Student: The target is a putative regulatory protein from Streptomyces: MSEDALTRTINGRLERQAVLYDNAKSLRFIITEPVLRWRIVQPQMMAAQLDRIVSISRLSHVDIRIVPLRVQQHDIANHAFVIRDDRMVTVETVHAEVVVTDPRDVSLYVDKFEGFERAALAGDEMRNLIESIRNDFLREQETG

The starting binder is a nanobody: EVQLVESGGGLVQAGGSLRLSCVASGITVSKSMLAWYRQPPGNERDWVATIYKEKIEYADSVKGRFTVSRDNAKNTLYLQMNSLEPEDTATYYCWDVHNMIWGQGTLVTVSS

The predicted pose of the binder on its target:
Amino acid sequence: MSEDALTRTINGRLERQAVLYDNAKSLRFIITEPVLRWRIVQPQMMAAQLDRIVSISRLSHVDIRIVPLRVQQHDIANHAFVIRDDRMVTVETVHAEVVVTDPRDVSLYVDKFEGFERAALAGDEMRNLIESIRNDFLREQETG
Amino acid sequence: EVQLVESGGGLVQAGGSLRLSCVASGITVSKSMLAWYRQPPGNERDWVATIYKEKIEYADSVKGRFTVSRDNAKNTLYLQMNSLEPEDTATYYCWDVHNMIWGQGTLVTVSS
């Protein structure tokens, strides 16, 4: 669990909180905009989750990037995955967790992650997009 | 259970100062990522400042005027607001990032 120095994930869960606060780890998250808009909970809780993401993005060891809906993409994420130290990839399917350790297969995930990383919004642009989505949910709560 | 209780709001003239307090229970302020937000009347919540360990970040609109601090013995987060302007009028909220808990808010009104 805490042995990894670098974790990179596309659409992975931000709820694994102990790792988020360990400065010795480097965490790189890519989140696609549809995931940010997918309402599993009430609009107030959606807005709170988005505010949490913005706050976490200010941690120096955490890099969060957003793939926006409005920009043409040249690749498909296919599914969520987590890359650990470029040695192992985990994928949670409906029925099981799949573990990938063959270096050739792991490199496919690394290449896919790096491609999206280059195209995604970072920094203040990323935070501004998230806050805009958050505000949309707050207006929806007000029936607007 | 995590609770955040803000206090210290009130009516102040432009150019004045106020100190807001956020008393926490269920978390340790010195080990938590905490933030101040504000919601102007009729508008959305805006980020003001975030503190985690020794790092403090401020929104551009408040830099140089607002200061975040902690009193670990009282488990309390503070927002010192100086050189207040009418545009600073808002309900100010304390926010626990990890637990996603808001306080109830404290109203600050800055009159011209």

Tutor: All structures and binding outcomes here are computed predictions, with no measurements behind them.

Student: Numbering sequentially along each chain, the first variant changes the binder by Y52R and M100R. Y52 rests against target Y21 and L59 and hydrogen-bonds to the Y21 backbone, while M100 lies against target A48, Q49 and R52. Can I order it without worrying about losing binding?

Tutor: No, predicted binding drops sharply, and the binder has no reliable placement. Two new positive charges may suit these partly nonpolar patches poorly, especially near target R52. The starting design remains our reference, the best so far.

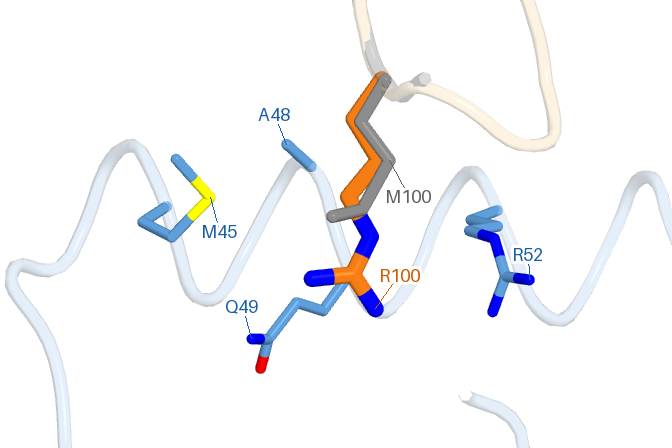
M100R is overlaid on the reference pose, with the old side chain gray, the new one orange and target M45, A48, Q49 and R52 blue. Only one of the repeated predictions is pictured each time, with dashes for its possible hydrogen bonds; the text goes by what most predictions agree on, which may be fewer bonds.

Student: Binder V97 touches target R52 and S55, and M100 shares the R52 contact. True or false: with V97I and M100I, the binder no longer binds as well as the reference.

Tutor: True, it is predicted to bind far less well, with no dependable pose. Isoleucine is still hydrophobic, so shape may matter at one or both positions.

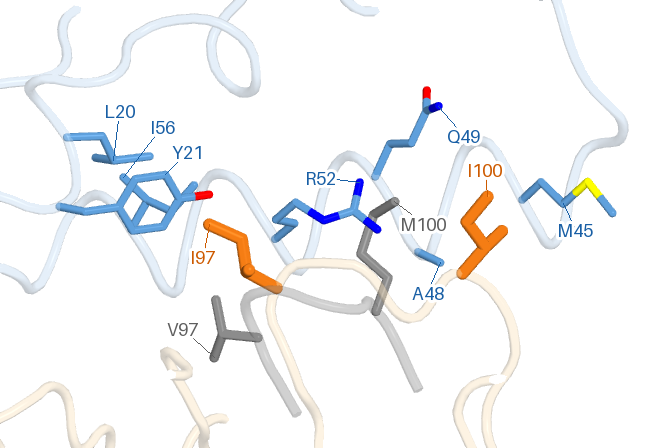
V97I and M100I are shown with target A48, Q49, R52 and I56.

Student: Binder H98 touches target Q17 and Y21, and Y52 bonds to that tyrosine's backbone. Does the Y52F, H98S variant outperform the reference?

Tutor: No, they perform alike in the predictions. F52 still meets target Y21 and L59, and S98 hydrogen-bonds to Y21. The old backbone bond seems dispensable, unless the new bond compensates.

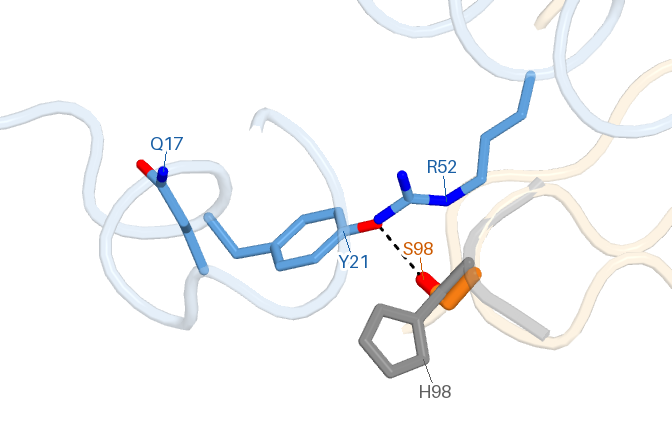
H98S is shown with target Q17, Y21 and R52.

Student: Now Y52F comes with K53G, replacing a lysine that only grazes target Y21 and N23. Does binding get worse or better?

Tutor: Neither, by prediction. F52 keeps the ring contacts, G53 makes no lasting contact, and binder M100 reaches target M45. The lysine probably contributes little.

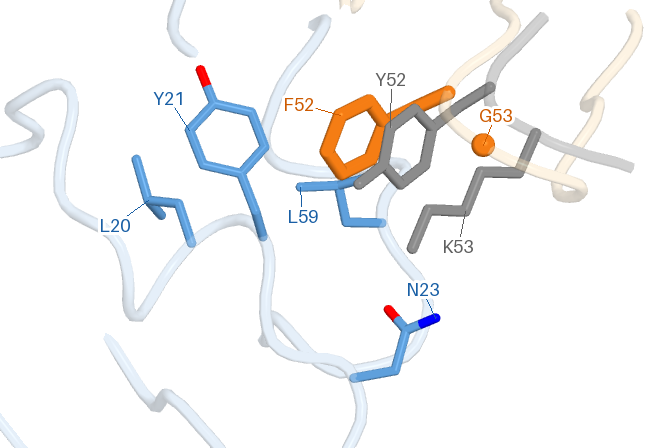
Y52F and K53G are shown with target L20, Y21, N23 and L59.

Student: Binder T50 brushes target R58, and V97 sits against target R52 and S55. Determine whether binding rises after T50D and V97Y.

Tutor: No, computed binding stays flat, but the binder docks differently. D50 forms a salt bridge with target R87, while Y97 meets target R84, D85, R87 and M88, with a backbone hydrogen bond to R84. This says little about their fit at the original site.

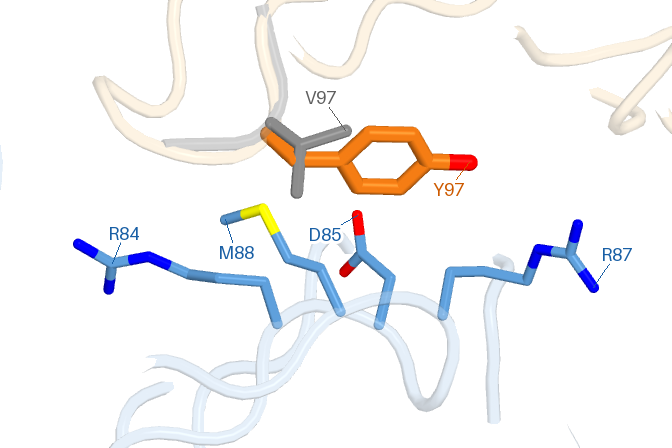
V97Y is shown with target R84, D85, R87 and M88, with the reference overlaid on the variant's pose.

Student: Y52L removes the ring beside target Y21 and L59, and V97P replaces the valine beside target R52 and S55. Can I order this pair without losing binding?

Tutor: Yes, binding is expected to hold steady. Both keep those neighbors, and P97 adds a backbone hydrogen bond to target R52. Elsewhere, new hydrogen bonds from binder Y37 and K53 may offset losses that include binder E44's salt bridge to target R139.

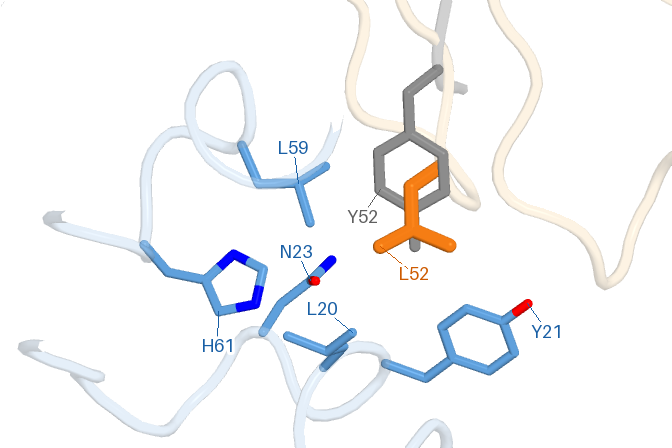
Y52L is shown with target L20, Y21, N23, L59 and H61.

Student: Y52W and K53R replace a close contact and a faint one with target Y21. True or false: this variant binds less well than the reference.

Tutor: False; it is modelled to bind just as well. W52 lies against target Y21 and L59, and R53 now supplies the bond to the Y21 backbone. There appears to be room for a larger ring.

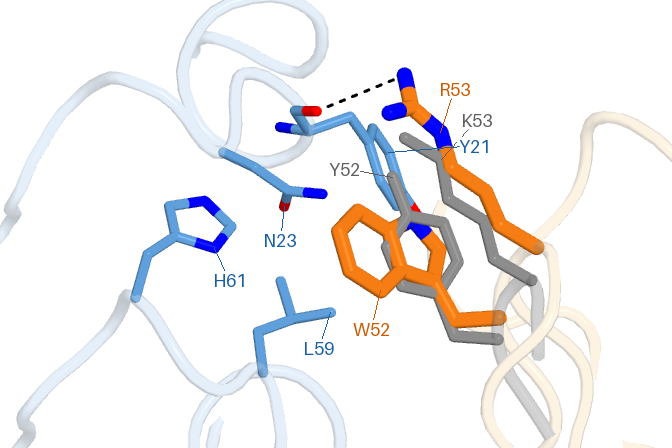
Y52W and K53R are shown with target Y21, N23, L59 and H61.

Student: Binder K53 skims target Y21, while H98 touches both it and Q17. Does the K53F, H98N variant outperform the reference?

Tutor: No, predicted binding is similar. F53 leans on target Y21, and N98 hydrogen-bonds to target Y21 and R52. Other contacts form, but binder E44 loses its salt bridge. New hydrogen bonds may only repay the cost of displacing water.

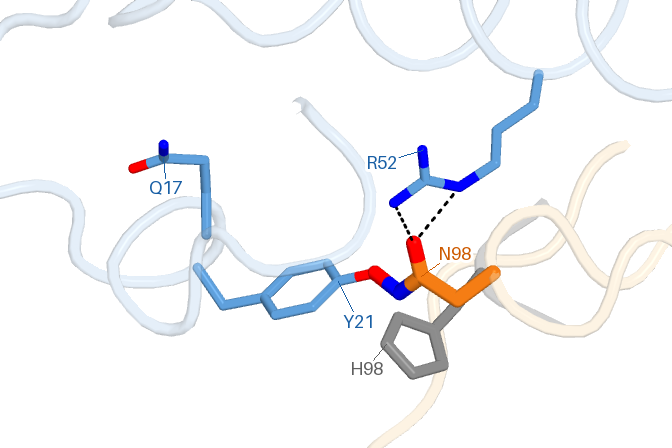
H98N is shown with target Q17, Y21 and R52.

Student: Binder T50 scarcely reaches target R58, and K53 is similarly loose near target Y21 and N23. Is binding worse or better with T50V and K53Y?

Tutor: Most likely neither, the predictions say. V50 meets target R58 and binder Y37 bonds to target S55, but Y53 finds no steady partner and binder H98 leaves target Y21. The gains and losses may cancel.

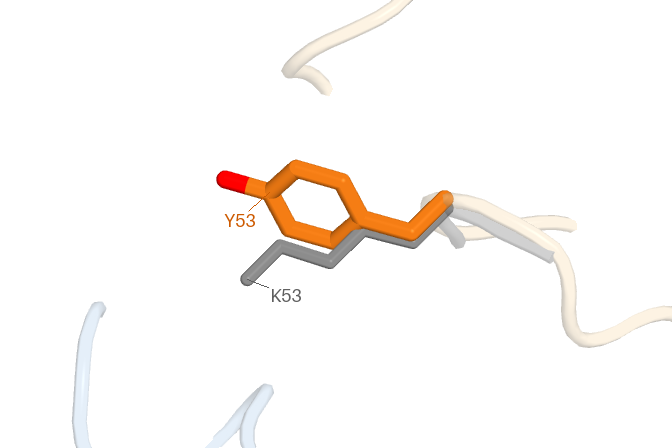
K53Y is shown with the reference overlaid on the variant's pose and no target residue close enough to draw.

Student: Binder K55, like K53, is peripheral, just brushing target R58 and S60. Determine whether binding rises after K53S and K55R.

Tutor: No, it is predicted to stay flat. R55 touches target N23 and hydrogen-bonds to S60, S53 has no stable contact, and binder H98 gains target R52 and I56. Extra contacts apparently need not add strength.

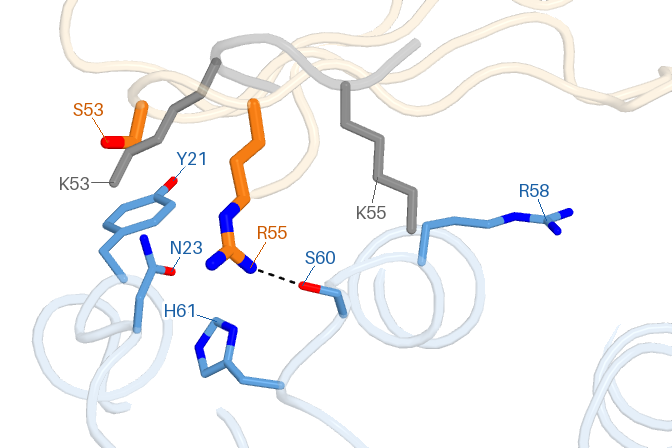
K55R and K53S are shown with target Y21, N23, R58 and S60.

Student: Y52F removes the hydroxyl near target Y21, and H98F replaces the histidine against target Q17 and Y21. Can I order this without worrying about binding?

Tutor: Yes, predicted binding improves, and this becomes the reference. F52 keeps target Y21 and L59, F98 nestles against target L20, Y21 and I56, and binder K53 bonds to the Y21 backbone. Since Y52F with H98S gives no gain, F98 makes the difference, probably by reaching nonpolar L20 and I56.

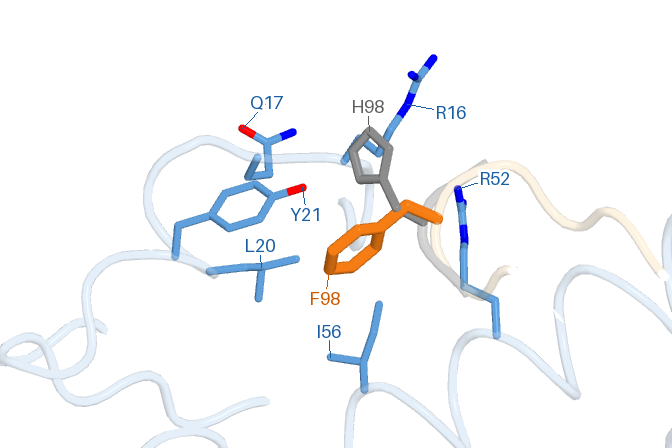
H98F is shown with target Q17, L20, Y21, R52 and I56.

Student: Binder K53 now touches target Y21 and bonds to its backbone, while K55 grazes target R58, L59 and S60. True or false: K53N with K55M weakens binding.

Tutor: False; it is predicted to bind better, so both changes join the reference. N53 touches target Y21, and M55 settles against target L59 and S60. Binder F52 gains target L20, while F98 loses target Y21. Uncharged methionine plausibly suits the leucine surface, though neither change is tested alone.

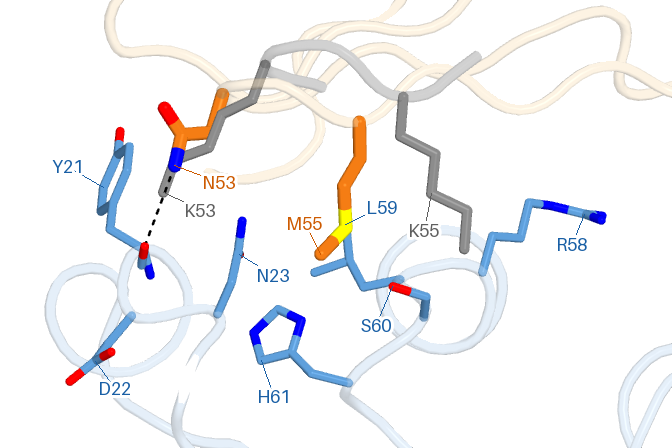
K55M and K53N are shown with target Y21, N23, R58, L59 and S60.

Student: Binder F52 now contacts target L20, Y21 and L59, and T50 still skims target R58. Does the T50S, F52Y variant outperform the reference?

Tutor: No, it underperforms in the predictions. Y52 regains its bond to the target Y21 backbone but loses L20, and S50 has no steady contact. Nonpolar packing may be worth more than that bond here, although T50S could also be responsible.

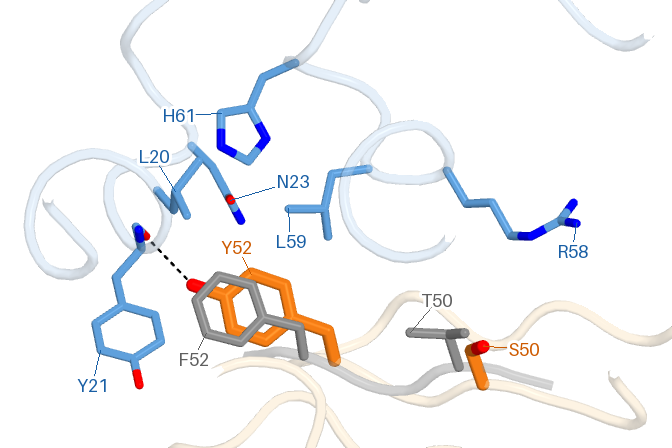
F52Y and T50S are shown with target L20, Y21, R58 and L59.

Student: F52L replaces that same ring, and V97F enlarges the valine against target R52 and S55. Does binding get worse or better?

Tutor: Much worse, by prediction, with no trustworthy pose to read contacts from. Leucine at binder position 52 is tolerated in an earlier variant, so crowding of the target helix by F97 is a reasonable but unproven explanation.

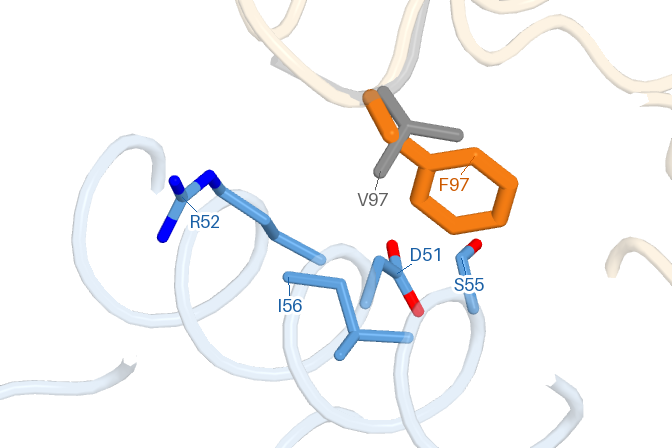
V97F is overlaid on the reference pose beside target D51, R52, S55 and I56.

Student: Binder F98 touches target Q17, L20 and I56, and F52 covers target L20, Y21 and L59. Determine whether binding rises after F52M and F98V.

Tutor: No, computed binding falls steeply. M52 keeps target Y21 and L59, but V98 only grazes target Y21 and R52, and binder M33 loses target S55. Neither new residue reaches target L20, suggesting that the hydrophobic patch is poorly covered.

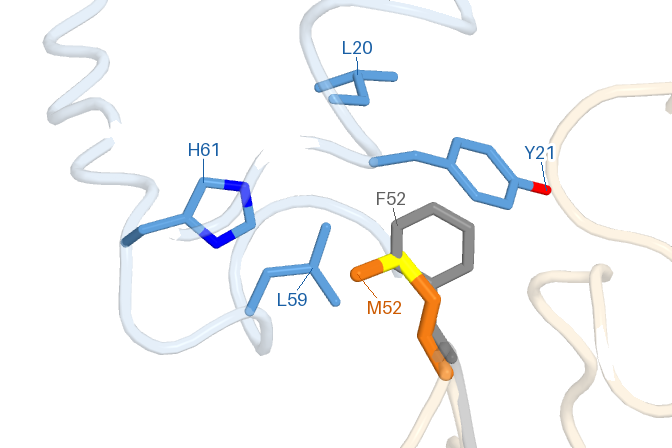
F52M is shown with target L20, Y21, L59 and H61.

Student: Binder M33 lies against target S55, I56 and L59, and F98 against target Q17, L20 and I56. Can I order M33F with F98W without losing binding?

Tutor: Yes, binding is expected to improve, and this becomes the reference. F33 keeps the methionine's partners, while W98 contacts target Q17, L20 and Y21 and hydrogen-bonds to Y21. Larger rings may fill the site better, and tryptophan offers a hydrogen-bond donor, but the credit belongs to the pair.

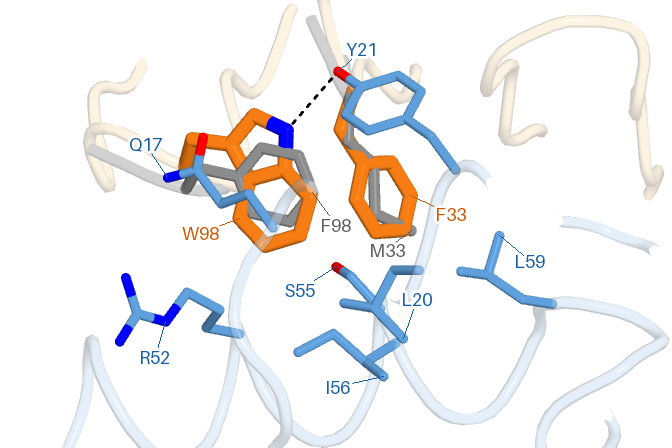
F98W and M33F are shown with target Q17, L20, Y21, S55, I56 and L59.

Student: Binder F33 covers target S55, I56 and L59, next to F52 on target L20, Y21 and L59. True or false: with F33V and F52Y, binding no longer matches the reference.

Tutor: True, predicted binding is far weaker, and no convincing pose emerges. Valine may leave a gap, and F52Y, also part of an earlier losing variant, may contribute.

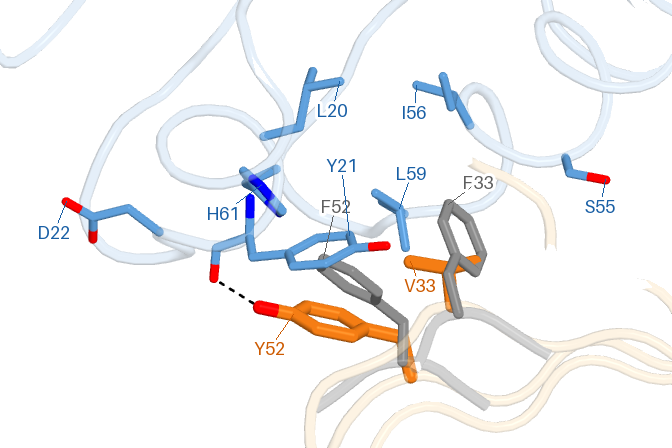
F52Y and F33V are shown with target L20, Y21, S55, I56 and L59.

Student: F33N and F52I replace the same two rings around target L59. Does this variant outperform the reference?

Tutor: No, it is predicted to underperform by a wide margin, and its placement is uncertain. Losing both rings, one to a small polar residue, probably removes too much nonpolar surface.

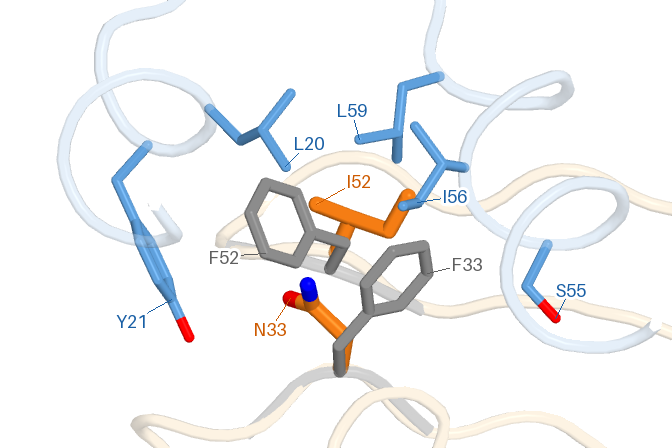
F52I and F33N are overlaid on the reference pose beside target L20, Y21, S55, I56 and L59.

Student: Which design is best overall?

Tutor: The one carrying M33F, Y52F, K53N, K55M and H98W. It is predicted to bind far better than the start, with moderate confidence in its modelled interface: EVQLVESGGGLVQAGGSLRLSCVASGITVSKSFLAWYRQPPGNERDWVATIFNEMIEYADSVKGRFTVSRDNAKNTLYLQMNSLEPEDTATYYCWDVWNMIWGQGTLVTVSS

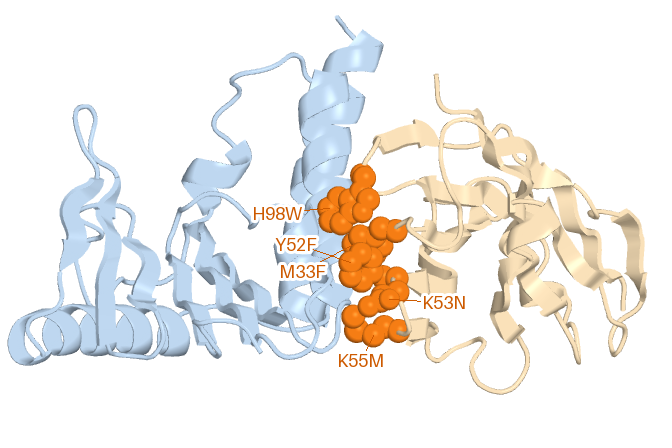
The final complex shows the target in pale blue and the binder in pale orange, with side chains that differ from the start as orange spheres.

Student: What does this target want from a binder?

Tutor: The predictions favor aromatic cover over target L20, Y21, I56 and L59, supplied by phenylalanines at binder positions 33 and 52 and tryptophan at 98. At the edge, they favor the uncharged binder pair N53 and M55 over two lysines, although position 53 accepts many side chains.

Along the target helix from M45 to R58, the favored binder keeps a compact V97 and a flexible M100, with W95 against target D51 and S55 and W47 against target R58.

Because the changes come in pairs, the warnings are tentative. The predictions disfavor shrinking the binder's aromatic residues together, placing arginines at 52 and 100, and enlarging 97, which accompanies either a large loss or a different pose. Extra hydrogen bonds without better nonpolar packing seem to bring little predicted gain.